The target is a phage integrase SAM-like domain-containing protein from Flavobacteriaceae.

Target sequence: MKVKLAIIPLFEQFIKESKNGKRLKKNGEQISEGTIKNYTYVLNNLRLFTNSTGIELRICDASRLNKRERLSEKNYWKKFYKKFTLFLYKKGCHDNYVGITIKQIRTFLNWLKI

Starting binder sequence: MSELSRQLIEAMLDNPDDGDDEDYYREMAEILGITVEEAASRYGINGERPSEEQLREYIAALERLAARRR

All structures and binding outcomes here are computed predictions, and none comes from an assay.

The first step makes the binder edits R42→K and E48→I. R42, in helix 3, hydrogen-bonds through its backbone to target N96, while loop residue E48 grazes target H94 and N96. In this variant, the binder's predicted hold on the target is essentially unchanged. K42 keeps the backbone bond and I48 stays peripheral, so neither side chain seems to matter much. The starting design remains the parent.

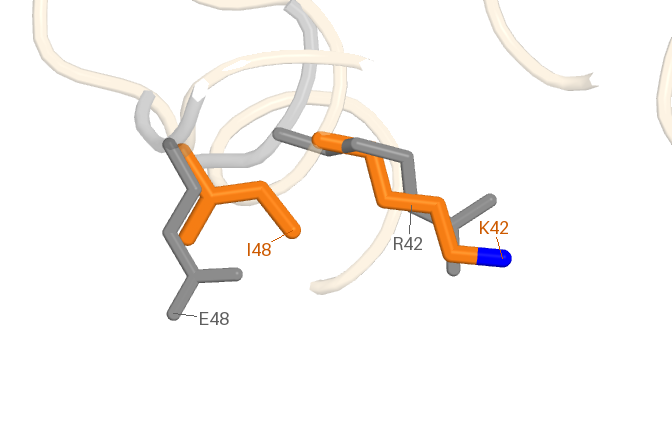
R42→K and E48→I, with no target residue near enough to draw; close-ups show old side chains gray, new ones orange and target residues blue. These views use one predicted model apiece and draw its polar contacts as dashes; the description keeps to bonds found in a majority of the models.

Step 2 combines I9→Q and D20→G. I9, in helix 1, packs against target T85, V98 and I102; loop residue D20 lies against target K25 and hydrogen-bonds to S32 and T35. Our calculations indicate that the pair strongly disfavors complex formation. No reliable binding mode emerges. Putting an amide in a hydrophobic patch and deleting a hydrogen-bonding side chain could each be responsible.

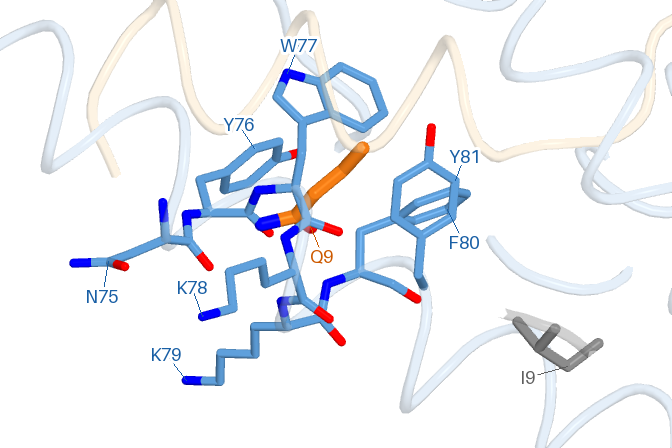
I9→Q, with target residues N75 to Y81.

Step 3 introduces E22→N in helix 2 and Y58→F in helix 4. E22 only brushes target S32 and T35, and Y58 target N96 and I100. With these installed, the design is expected to be a roughly equivalent binder. Both contacts stay marginal, suggesting that the charge and hydroxyl contribute little. The parent is retained.

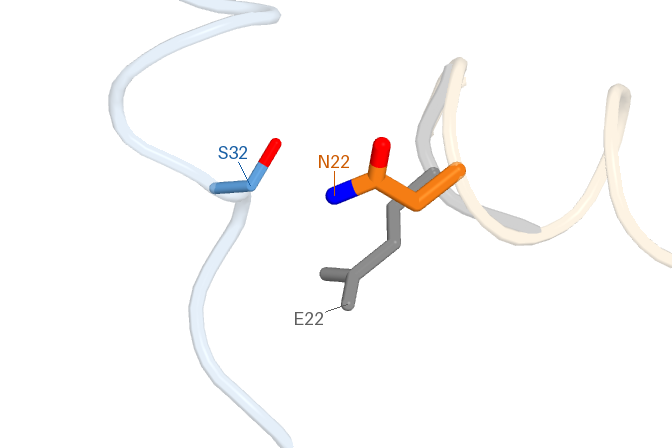
E22→N beside target S32.

Step 4 pairs M12→Q with D20→T. M12, in helix 1, rests on target G99 and K103, and D20 bonds to target S32 and T35. When both edits are introduced, the modelled complex is about as tight as the parent's. Q12 keeps the packing. T20 loses the hydrogen bonds but lies against target K25 and I31, and binder E22 now bonds to S32, perhaps compensating. Neither edit is kept.

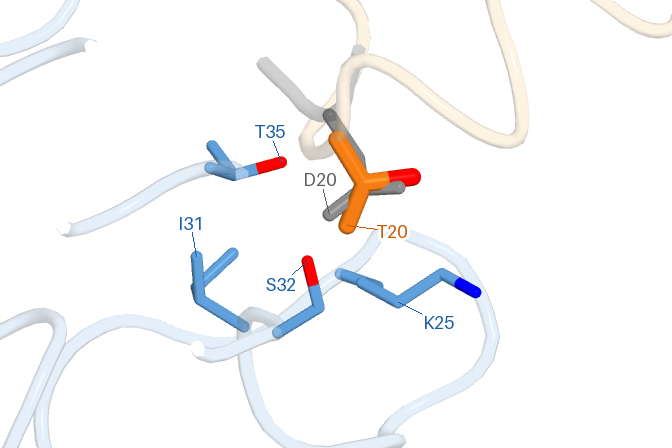
D20→T among target K25, I31, S32 and T35.

Step 5 places S5→W and L8→Y in helix 1, where S5 hydrogen-bonds to target D95 and L8 packs against it. The variant's computed hold is much weaker. W5 reaches target T85 and Y89, and Y8 meets G99 and the D95 backbone, but binder M1, Y24 and R49 each lose a contact. The bulky rings may gain local contacts at the expense of overall fit.

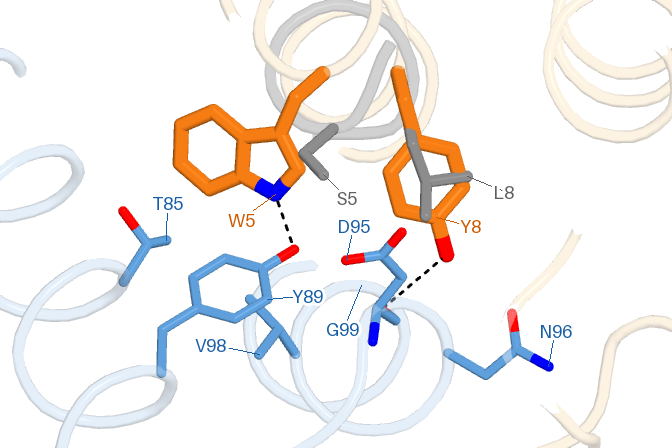
S5→W and L8→Y near target T85, Y89, D95 and G99.

Step 6 makes Y43→I in helix 3 and R68→D in helix 4. Y43 lightly touches target N96 and I100, and R68 has no stable contact. Calculations indicate that these edits heavily disfavor association. The binder cannot be placed with confidence, which such sparse contacts do not explain; its own fold may be affected.

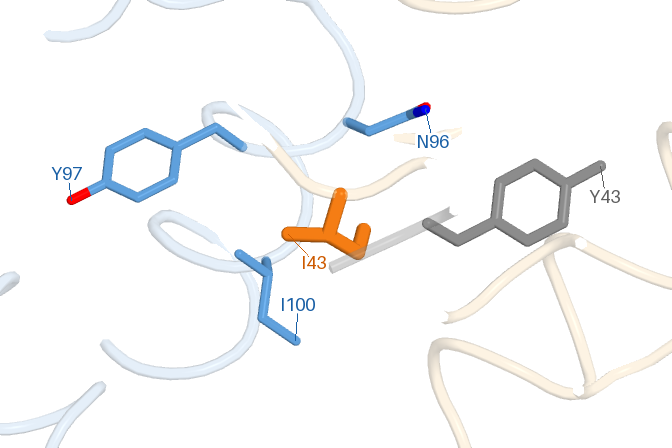
Y43→I near target N96, Y97 and I100.

Step 7 brings L13→F and E22→Y. L13, in helix 1, packs against target Y81 and I102, while E22 skirts target S32 and T35. The result is predicted to be an inferior binder. F13 adds contacts with target R106 and Y22 stays marginal, but binder I9 trades target T85 for Y81. The larger ring may shift helix 1 unfavorably.

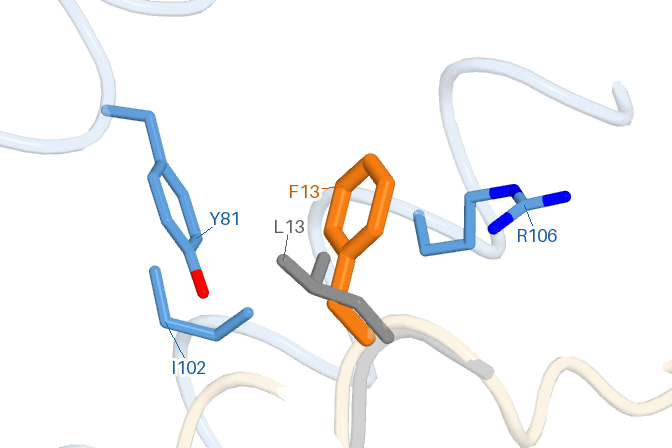
L13→F with target Y81, I102 and R106.

Step 8 combines L13→E, at that same Y81 and I102 patch, with L55→A in helix 4, where the leucine leans on target D95. With both introduced, the predicted complex is far weaker. No dependable arrangement is found. Burying a carboxylate is probably costly, though the shortened side chain at 55 may also contribute.

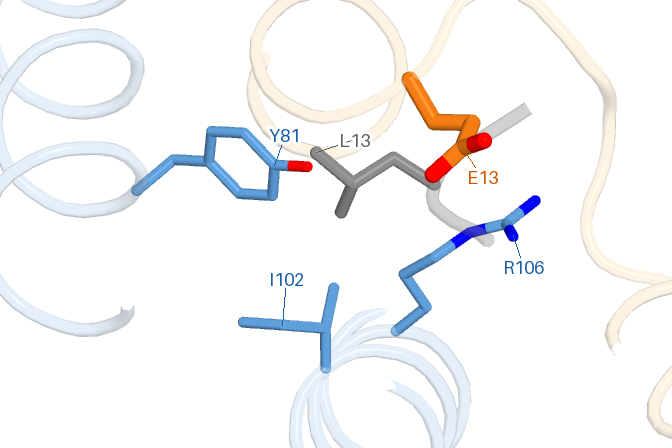
L13→E with target Y81, I102 and R106.

Step 9 tries M1→F and E48→D. The terminal M1 rests on target Y89, and E48 lies at the fringe of target H94 and N96. In this variant, the expected hold is about the same. F1 still meets Y89, and D48 makes a backbone hydrogen bond to N96, apparently to little effect. The parent stands.

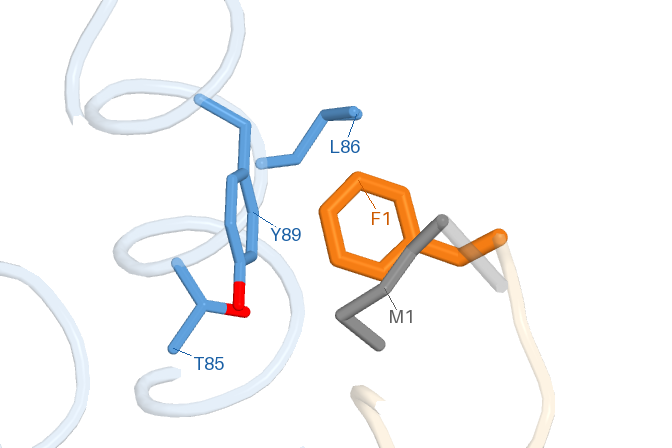
M1→F beside target T85, L86 and Y89.

Step 10 makes M1→N and P16→A. M1 contacts target Y89, whereas P16, in the loop after helix 1, has no persistent partner. Our calculations indicate that the pair favors complex formation. N1 leaves the target, A16 packs against target K103 and R106, and binder M12 gains target I100, although binder D17 loses its salt bridge to K103. Removing proline may let the loop settle closer, but neither edit is tested alone. This variant becomes the parent.

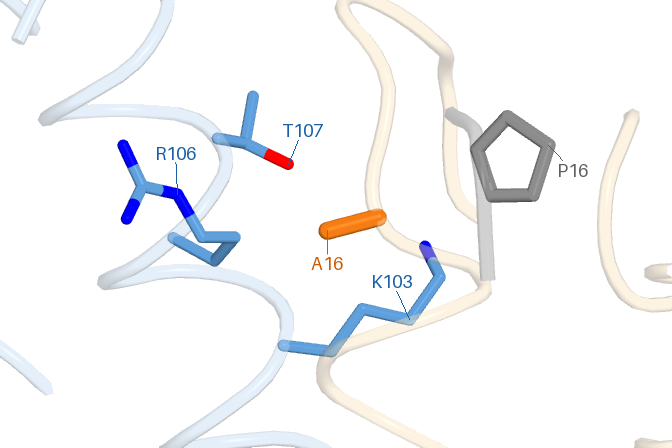
P16→A with target K103, R106 and T107.

Step 11 introduces Y43→I and G44→H. Y43 grazes target N96 and I100, and the adjoining loop glycine grazes N96. With these installed, the design is expected to be a markedly inferior binder. Its placement is uncertain. The loop may need glycine's flexibility, but Y43→I also featured in step 6, raising suspicion about losing the tyrosine.

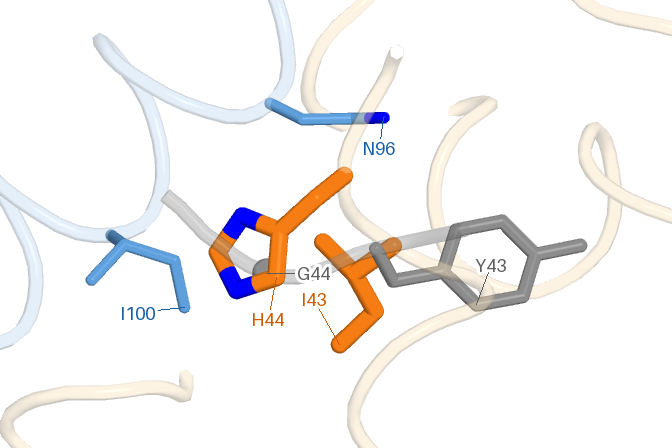
Y43→I and G44→H near target N96 and I100.

Step 12 pairs Y24→E with R42→S. Y24, in helix 2, packs against target I100 and K103, and the R42 backbone bonds to target N96. When these are introduced, the modelled complex is much weaker. No credible binding geometry results. Serine could still make a backbone bond, so replacing the ring over I100 with a charge seems the likelier cause.

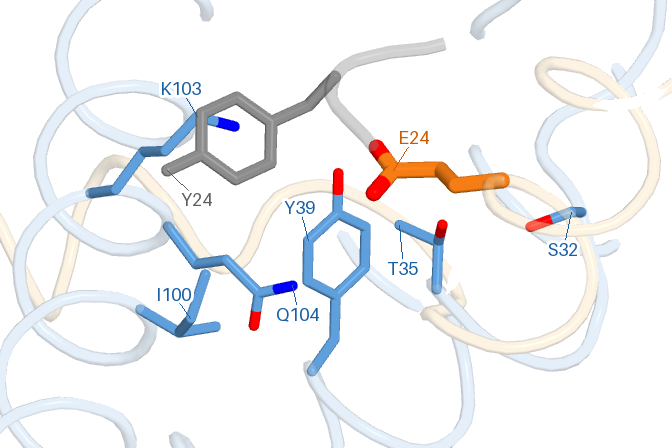
Y24→E with target Y39, I100, K103 and Q104.

Step 13 combines Y24→F and Y43→S. Both tyrosines lie near target I100, Y24 packing on it and K103, and Y43 brushing it and N96. The variant's predicted hold is far weaker. The interface is left undefined. Phenylalanine preserves the ring at 24, which points toward the more drastic change at 43.

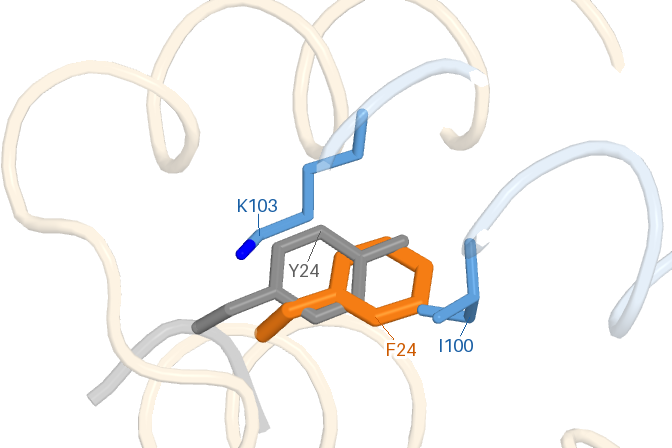
Y24→F with target I100 and K103.

Step 14 makes D20→A and E22→V. D20 contacts target K25 and bonds to S32 and T35, while E22 now rests on S32. Calculations indicate that the pair sharply disfavors binding. No convincing complex forms. Neither new side chain can hydrogen-bond to S32, so the backup that E22 may have provided in step 4 is unavailable.

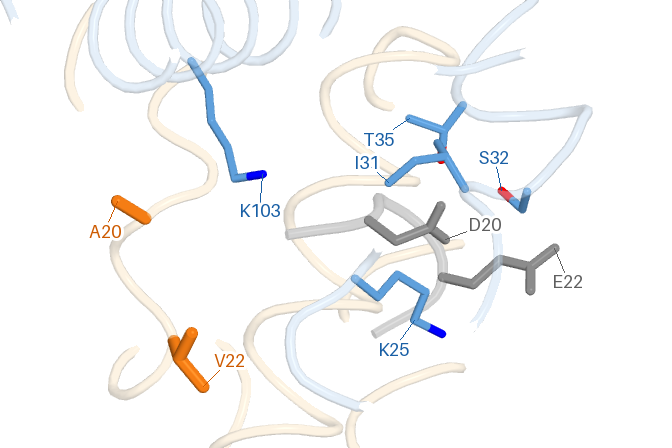
D20→A and E22→V near target K25, S32 and T35.

Step 15 joins Y24→F to I45→Y. Y24 covers target I100 and K103, and loop residue I45 sits among target N38, Y41, Y97 and I100. With both installed, the design is predicted to be a superior binder. Both rings keep these contacts, Y45 adds a hydrogen bond to target Q104, and binder Y43 settles onto target N96. Tyrosine plausibly suits a site that is aromatic with a polar edge, though its effect is not isolated. The tolerance of F24 further implicates Y43→S in step 13. This variant is the new parent.

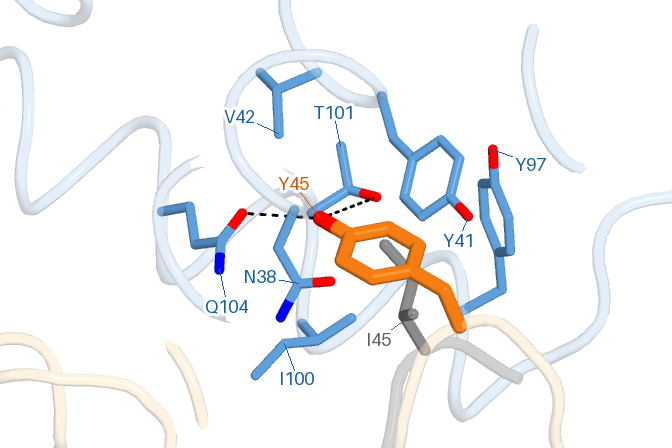
I45→Y among target N38, Y41, Y97, I100 and Q104.

Step 16 introduces D17→T and F24→L. The backbone of loop residue D17 bonds to target T107, and F24 packs against target I100 and K103. With these edits, the computed complex is weaker. T17 loses steady contact and L24 retains only K103, suggesting that leucine cannot cover the ring's footprint. A new salt bridge from binder D21 to K103 does not make up the difference.

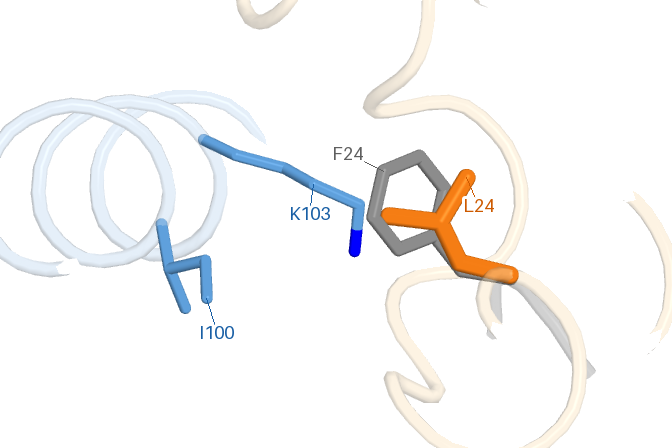
F24→L with target I100 and K103.

Step 17 pairs M12→T with D17→L. M12 spans target G99, I100 and K103, and D17 holds its backbone bond to target T107. In this variant, the expected hold is greatly weakened. The binder finds no well-defined position. Short, branched threonine may lack the reach of methionine or glutamine, and leucine may disturb the acidic loop.

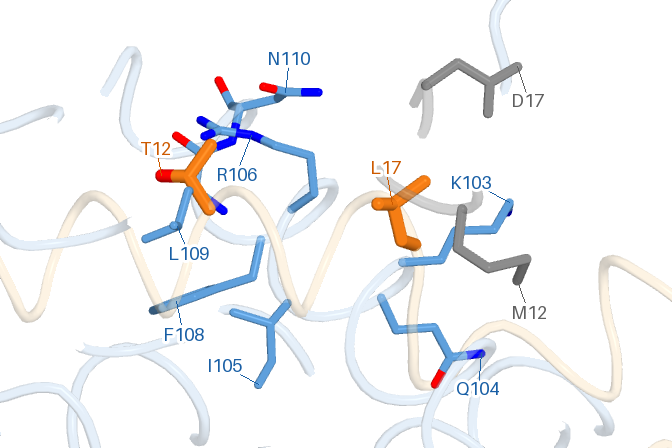
D17→L and M12→T, with target residues K103 to N110.

Step 18 makes I9→M and Y43→Q. I9 packs against target T85, V98 and I102, and Y43 against target N96. Our calculations indicate that the pair strongly disfavors complex formation. M9 keeps I102 but exchanges T85 and V98 for G99, Q43 moves to target Y41, and binder D17 and D18 lose backbone bonds to target T107 and R23. These distant losses suggest that the whole binder shifts.

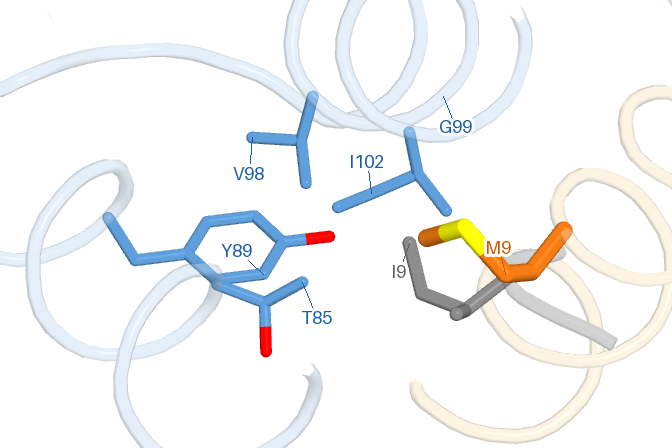
I9→M with target T85, V98, G99 and I102.

The best design is that of step 15, carrying M1→N, P16→A, Y24→F and I45→Y. It is predicted to bind far better than the starting design, with a confidently modelled interface.

Final binder sequence: NSELSRQLIEAMLDNADDGDDEDFYREMAEILGITVEEAASRYGYNGERPSEEQLREYIAALERLAARRR

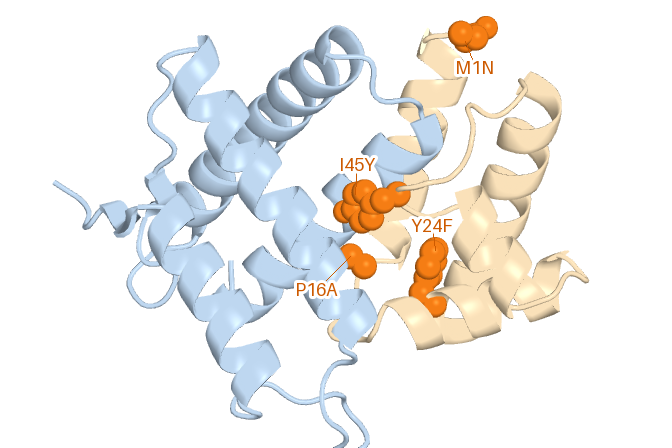
The final complex, with the target pale blue, the binder pale orange and side chains that differ from the start as orange spheres.

Because the edits came in pairs, single-position preferences remain inferences. The predictions favor aliphatic residues at binder positions 9 and 13, against target Y81, T85, V98 and I102, and a long side chain at 12. They favor an aromatic ring at 24 over target I100 and K103, tyrosine at 45 within reach of target Q104, and alanine at 16 beside target R106. Around this core, binder S5 bonds to target D95, while D20, D21 and D23 supply polar partners for target K25, S32, T35, N38 and Q104.

Binder positions 1 and 48 appear permissive, whereas Y43 and D17 are best retained, since every variant replacing either is predicted to bind worse. The predictions argue against polar or charged groups at 9, 13 and 24, bulky rings at 5 and 8 together, and removing the polar side chains at both 20 and 22.